# Side-chain swaps in a minibinder against a bacterial phosphoesterase

Target, a bacterial phosphoesterase or one domain of it: MRVIVISDTHGNYPALEKVFMRNTDADWLIHLGDGERELDRFVVSHPELSQKIIHVAGNCDYNSLSPEHFILPLPGGHRILATHGHLYGVNSSRERLKMLARANKCDIILFGHTHERFECTENGFKIMNPGSASCPRDGRPPSFGHIDISPAGIVLNIVSI

Starting minibinder, 87 residues: MPRLSREEAREIIEEIAEDLEELKEEIKGLPPEEARRKKEELFEKIAERYGIEILEELKDRVLDIFPGQATILQYVYEQAIKISIER

In silico complex, binder last:
């Protein structure tokens, strides 16, 4: 199973389209927020991919009808908590995200908002921020996330665009 | 045990999705306060029409039945719960 994760596209439709169109064989395409306008445009242009798309609302998504977090169950008993993270104090820590993930039996935590890549394994969680696909704040190139799930385990990668 | 057949669930999910698409166009460009009022009006109607138990069933089954509507169903369920608590 493969999951593609993009976040904080902030109007950069070409970056969103490039990542998603190069990964159409993925099982899921997740947008973690702050890009609803260009994601809506992408879905209009590529309606065949709509069944693979999960979106959560970021702090910049005006009048959004997307949820603030989403729980995605996966094969092998894995569960993803996907959120933008702005309501959970992610600039300071991941503790609120870990509490929410534990309450929902999630072992994978995806967040955005900070525009900074993050990856770690702790307390039974695999945690990733894919960075911003448009305007990173960590001095690294724009990026996205790539998750492989197999009987061998879970592998997280952050990939430059 | 599901209260709805797969076909019944799919039909309701499609109806809700169409209503949300119409709402999305309607609130595009509206001031936040007016958009909020229109959202509340629709979600109150949906919650009244189906009830929380049916909406929860739809939310729990949407990934199997109509995965492209998963985001919408999660949002609708959350809003319906929020309205129920505030009463």
């Amino acid at each position: 199973m493969r999951v593609i994760v993009i976040s904080d596209t902030h109007g950069n439709y070409p970056a969103l389209e490039k990542v998603f169109m190069r990964n159409t064989d993925a099982d899921w395409l997740i947008h973690l927020g702050d890009g609803e306008r260009e994601l809506d445009r992408f879905v209009v242009s590529h309606p065949e991919l709509s069944q693979k798309i999960i979106h959560v609302a970021g702090n910049c998504d005006y009048n959004s009808l997307s949820p603030e977090h989403f729980i995605l169950p996966l094969p092998g008993g894995h569960r993803i908590l996907a959120t933008h993270g702005h309501l959970y104090g992610v600039n300071s820590s991941r503790e609120r995200l870990k509490m929410l993930a534990r309450a929902n039996k999630c072992d994978i935590i995806l967040f955005g908002h900070t525009h900074e890549r993050f990856e770690c394994t702790e307390n039974g969680f695999k945690i990733m921020n894919p960075g911003s696909a448009s305007c990173p704040r960590d001095g690294r190139p724009p990026s996205f996330g790539h998750i492989d799930i197999s009987p061998a385990g879970i592998v997280l990668n952050i990939v430059s665009i | 045990m599901p209260r709805l057949s797969r076909e019944e669930a799919r039909e309701i999910i499609e109806e809700i999705a169409e209503d949300l698409e119409e709402l999305k166009e309607e609130i595009k460009g509206l001031p936040p306060e007016e958009a909020r009022r229109k959202k509340e009006e629709l979600f109150e109607k949906i919650a009244e029409r189906y009830g929380i138990e049916i909406l929860e069933e739809l939310k729990d089954r949407v990934l199997d039945i109509f995965p492209g509507q998963a985001t919408i169903l999660q949002y609708v369920y959350e809003q319906a719960i929020k309205i129920s608590i505030e009463r």

The target site comprised a loop from Asn63 to Pro67, helical residues including Glu36, Asp40 and Gln51, and a largely hydrophobic strand surface including Trp28, Ile54, Phe70, Leu72 and Pro73. All structures and binding effects described here were computed, not measured.

Each candidate was built from and compared with the reference, the best design up to that point. Swaps were carried forward only where stated.

## Histidine in place of Lys24

In binder helix 1, Lys24 formed salt bridges with target Glu36 and Asp40 and lay against target Leu65. Histidine was predicted to destabilize the complex greatly. Of those contacts it kept only Leu65, probably because a shorter, mostly neutral side chain could not pair with the carboxylates.

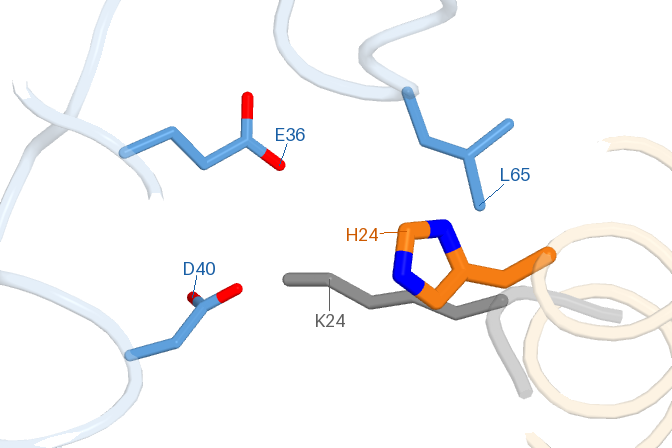
Histidine (orange) in place of Lys24 (gray), with target Glu36, Asp40 and Leu65 in blue. Here and below, any dashes link polar atoms that lie close in one sampled model; a bond that most other predictions lack is treated as absent in the text.

## Proline in place of Thr71

Thr71, in binder helix 4, hydrogen-bonded to the target's His55 backbone and touched its Ser66 and Pro67. Proline was predicted to improve binding, and this candidate became the reference. The ring rested on target Ile54, Pro67 and Phe70, suggesting that compact nonpolar packing outweighed the lost hydrogen bond. Binder Ile72 also gained contact with target Leu65.

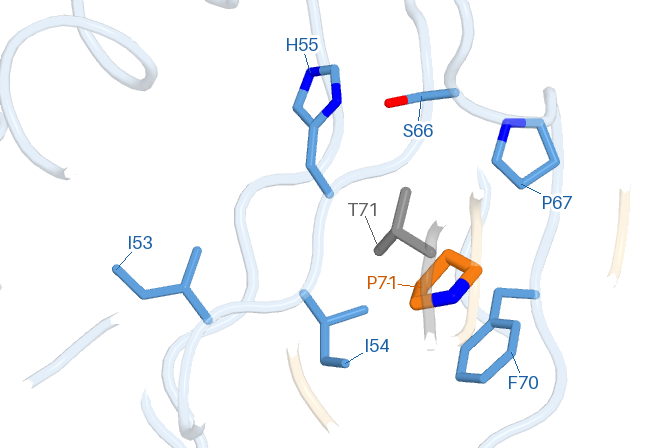
Proline in place of Thr71, with target Ile54, His55, Pro67 and Phe70.

## Methionine, histidine and tryptophan in place of Ile27, Ala35 and Ala70

Binder Ile27 touched target Asn63 and Leu65 and made a backbone hydrogen bond to Asn63. Binder Ala35 also met Asn63, while Ala70 met target Phe70. Together, the swaps were predicted to impair binding severely. No reliable binding mode emerged; crowding was plausible, but no single swap could be blamed.

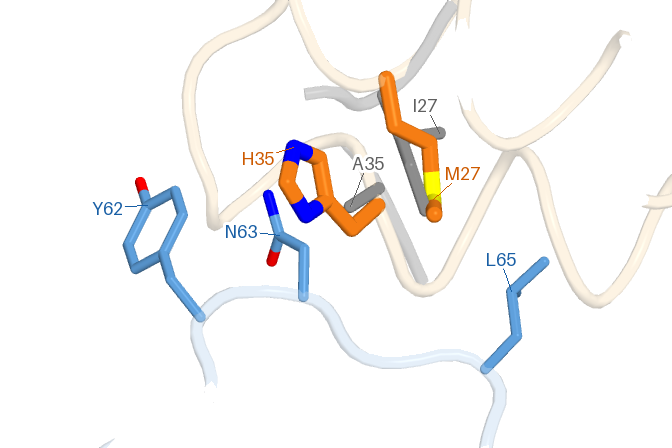
Methionine and histidine in place of Ile27 and Ala35, overlaid on the reference pose beside target Tyr62, Asn63 and Leu65.

## Valine in place of Ile72

Ile72, in binder helix 4, lay against target Leu65. Valine left predicted binding essentially unchanged, and the reference stood. It retained Leu65 and added target Ser66, so the extra carbon of isoleucine appeared dispensable.

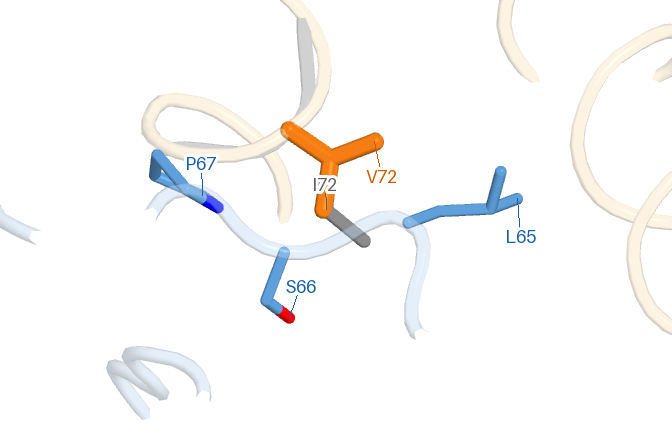
Valine in place of Ile72, with target Leu65, Ser66 and Pro67.

## Tryptophan in place of Tyr75

In the reference, Tyr75 of binder helix 4 only grazed target Pro67. The swap was predicted to impair binding. Tryptophan made fuller contact with that proline, so the contacts did not explain the decline.

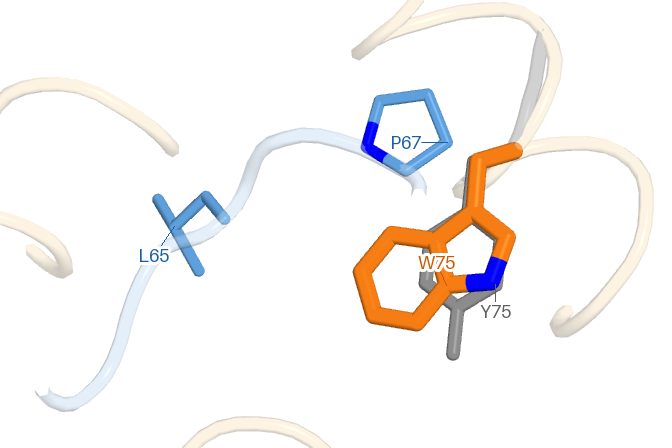
Tryptophan in place of Tyr75, with target Leu65 and Pro67.

## Isoleucine in place of binder Pro67

The binder's own Pro67 began helix 4 and sat against target Trp28 and Gln51. A large destabilization of the complex was predicted for isoleucine. It kept Trp28 but lost Gln51, and proline's rigid ring may also have helped shape the start of the helix.

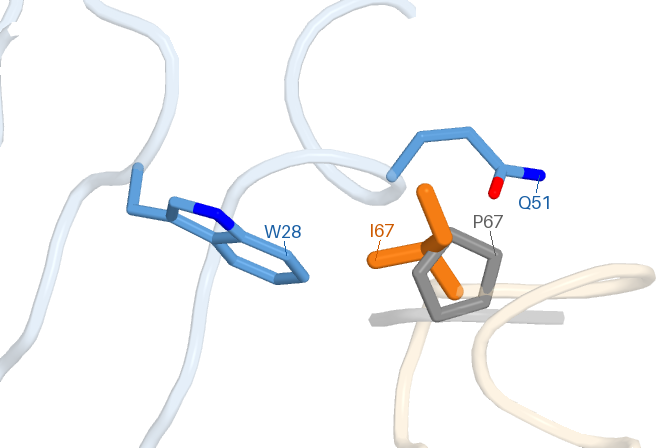
Isoleucine in place of binder Pro67, with target Trp28 and Gln51.

## Threonine, methionine and valine in place of Leu20, Phe66 and Ile72

Binder Leu20 and Ile72 both contacted target Leu65, and binder loop residue Phe66 brushed target Gln51. The combination was predicted to stabilize the complex, and all three swaps were carried forward. Val72 retained Leu65, while Thr20 and Met66 only skimmed Leu65 and Gln51, respectively. Valine alone had been neutral, and these contacts left the gain unexplained.

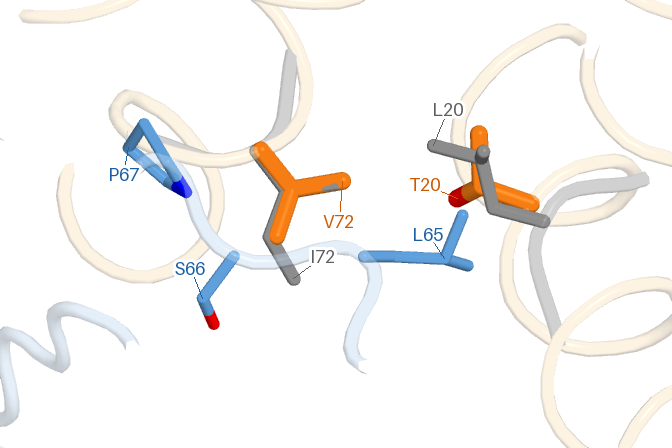
Threonine and valine in place of Leu20 and Ile72, with target Leu65, Ser66 and Pro67.

## Valine in place of Ile52

Ile52, in binder helix 3, had no persistent contact with the target. Predicted binding was about the same with valine, which was not kept. It likewise made no lasting contact, consistent with a conservative swap outside the interface.

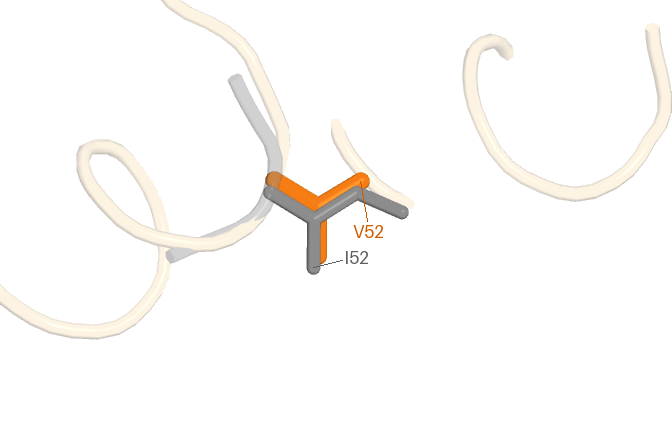
Valine in place of Ile52, with no target residue close enough to show.

## Arginine in place of Phe43

Phe43, in binder helix 2, also lacked a regular partner on the target. Arginine was predicted to improve binding and entered the reference. It found no such partner either, so the contacts offered no explanation; an indirect effect on helix packing or overall charge was possible.

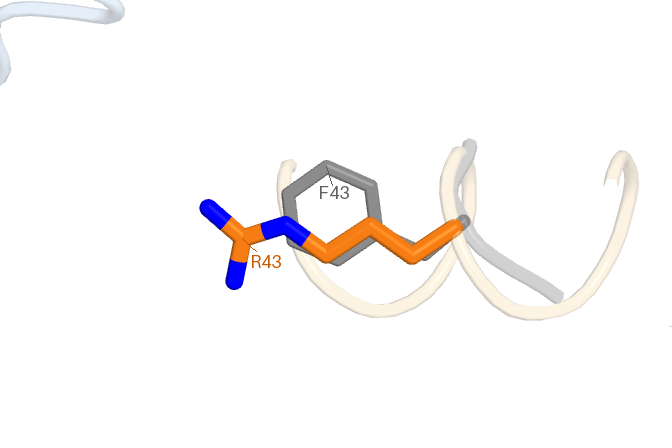
Arginine in place of Phe43, with no target residue within drawing range.

## Glutamine, phenylalanine and leucine in place of Lys39, Pro71 and Val72

Binder Lys39 hydrogen-bonded to the target's Ser64 backbone and, like Val72, touched target Leu65. Binder Pro71 rested on target Ile54, Pro67 and Phe70. This candidate was predicted to destabilize the complex substantially.

Phe71 added target Ile53 and His55, but Gln39 lacked the hydrogen bond, and binder Pro67, Gln69 and Ala70 lost target Trp28, Gln51 and Phe70, respectively. The larger ring may have displaced helix 4, although its effect was not isolated.

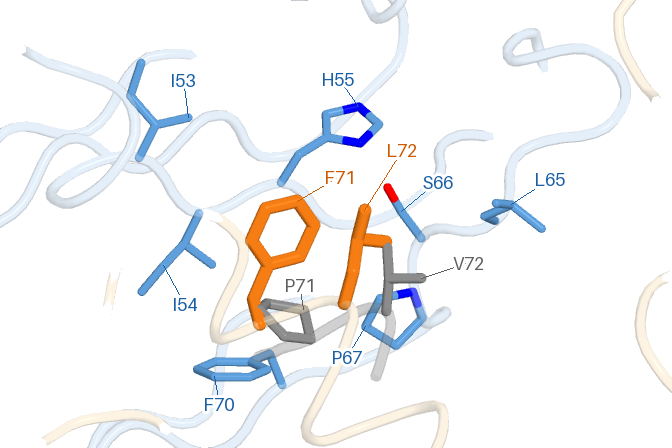
Phenylalanine and leucine in place of Pro71 and Val72, with target Ile53, Ile54, His55, Leu65 and Phe70.

## Proline in place of Leu23

Binder Leu23 leaned on target Leu65. With proline there, binding was predicted to be greatly impaired. The contact disappeared, and new salt bridges from binder Lys28 to target Glu36 and Asp40 did not compensate. Lacking a backbone amide hydrogen, proline probably distorted helix 1.

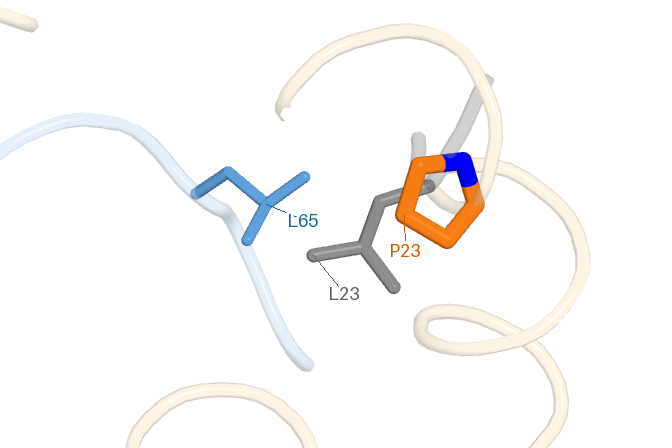
Proline in place of Leu23, with target Leu65.

## Arginines in place of Lys24 and Lys39, and serine in place of Gly68

Binder Lys24 paired with target Glu36 and Asp40, Lys39 engaged target Ser64 and Leu65, and the Gly68 backbone hydrogen-bonded to target Gln51. The swaps were predicted to impair binding sharply.

Arg24 lost Asp40, and Arg39 lost the Ser64 bond. Ser68 touched target Ser50 and Gln51, but neither it nor binder Gln69 retained a hydrogen bond to Gln51. Preserving charge apparently did not preserve geometry, though each swap's share remained unknown.

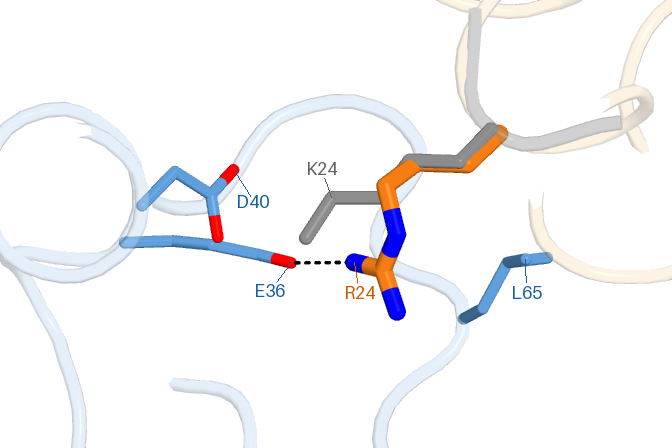
Arginine in place of Lys24, with target Glu36, Asp40 and Leu65.

## Asparagine in place of Lys24

Here binder Lys24, which bridged target Glu36 and Asp40, was changed alone. Asparagine was predicted to destabilize the complex severely. The binder could not be placed with confidence. As with histidine, the likely cause was the loss of a long, positively charged side chain.

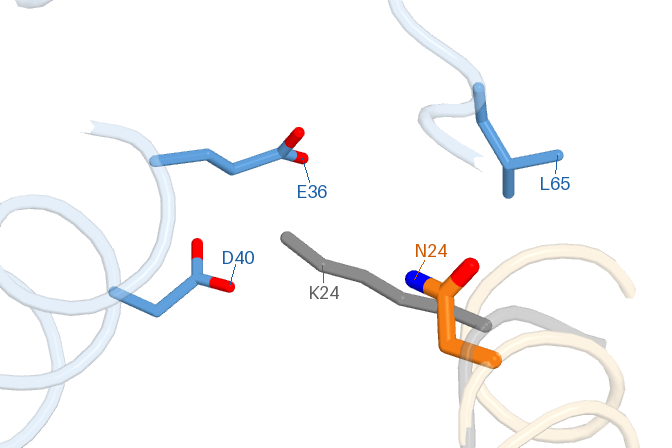
Asparagine in place of Lys24, overlaid on the reference pose beside target Glu36, Asp40 and Leu65.

## Tyrosine, threonine and tryptophan in place of Lys24, Ile27 and Leu63

Binder Lys24 held the target's acidic pair, Ile27 met target Asn63 and Leu65, and Leu63 in helix 3 covered target Leu72 and Pro73. The prediction was a large impairment of binding. The bound arrangement was uncertain. Removing Lys24 might have sufficed, so the other swaps could not be judged.

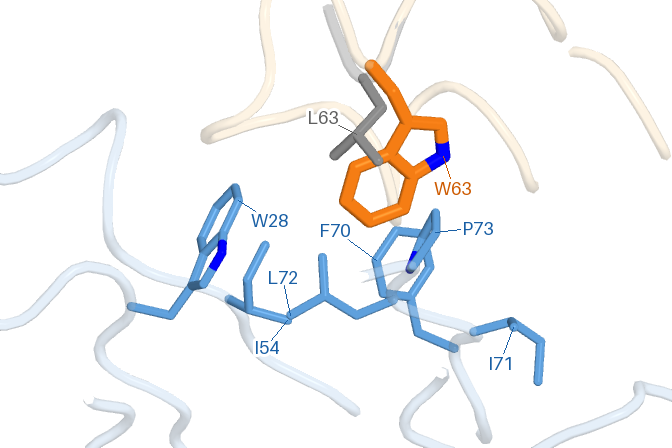
Tryptophan in place of Leu63, overlaid on the reference pose beside target Trp28, Phe70, Leu72 and Pro73.

## Leucine in place of Pro71

Binder Pro71 nestled among target Ile54, Pro67 and Phe70. Leucine was predicted to destabilize the complex greatly. No dependable docking was obtained, suggesting that proline offered a compact shape or backbone restraint that hydrophobicity alone could not supply.

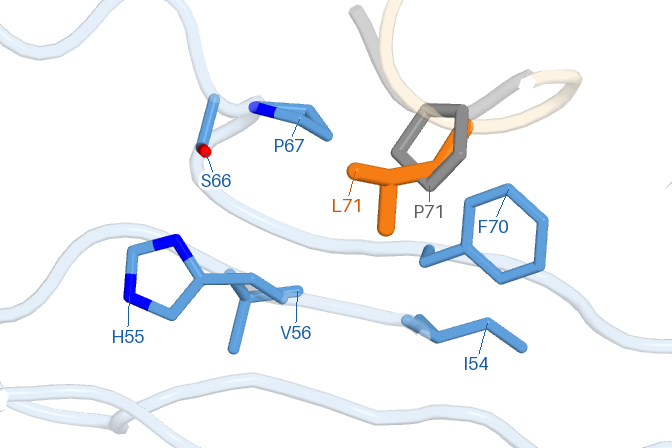
Leucine in place of Pro71, with target Ile54, His55, Pro67 and Phe70.

## Serine in place of Met66

Binder Met66 made only glancing contact with target Gln51. Serine had little effect on predicted binding and was not adopted. It hydrogen-bonded to Gln51 while binder Gln69 stopped doing so, possibly an even exchange.

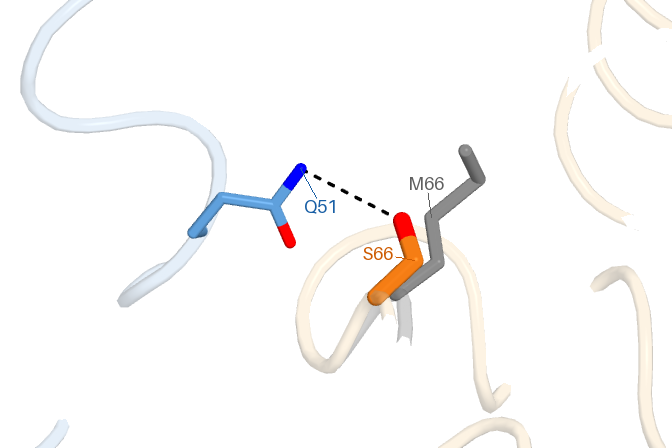
Serine in place of Met66, with target Gln51.

## Phenylalanine, glutamine and alanine in place of Thr20, Leu30 and Pro32

Binder Thr20 and Pro32 lightly touched target Leu65 and Asn63, respectively, and the backbone of binder Leu30 hydrogen-bonded to Asn63. These swaps were predicted to impair binding heavily. The modelled complex was too uncertain to show new contacts or single out a cause.

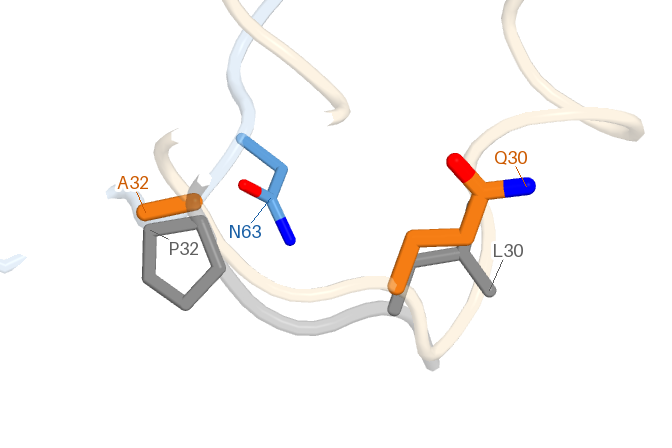
Glutamine and alanine in place of Leu30 and Pro32, with target Asn63.

## The final design and what the predictions favored

The best design was the reference established by arginine in place of Phe43: MPRLSREEAREIIEEIAEDTEELKEEIKGLPPEEARRKKEELREKIAERYGIEILEELKDRVLDIMPGQAPVLQYVYEQAIKISIER

It differed from the start at Thr20, Arg43, Met66, Pro71 and Val72. Together, these swaps were predicted to improve binding greatly, and the interface was modelled with confidence.

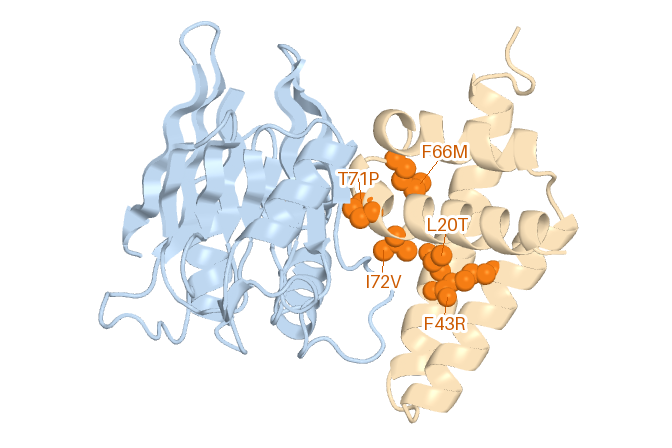
The final complex, with the target pale blue, the binder pale orange and side chains differing from the start as orange spheres.

The predictions favored lysine at binder position 24, reaching both target Glu36 and Asp40. They also favored nonpolar packing around target Leu65, supplied by binder Leu23, Ile27 and either valine or isoleucine at 72. The same target loop received hydrogen bonds at Asn63 from the backbones of binder Ile27 and Leu30, and at Ser64 from binder Lys39.

At the start of binder helix 4, compact residues were preferred: Pro67 against target Trp28 and Gln51, and Pro71 against target Ile54, Pro67 and Phe70. Between them, Gly68 and Gln69 hydrogen-bonded to target Gln51 and Ala70 touched target Phe70, while binder Leu63 covered target Leu72 and Pro73; none of these four was varied alone. Outside the direct contacts, arginine was favored over phenylalanine at binder position 43.

The predictions argued against replacing binder Lys24 or either helix 4 proline, putting proline at 23, or enlarging Tyr75 to tryptophan. Extra contact from a larger side chain was not in itself a sign of better predicted binding.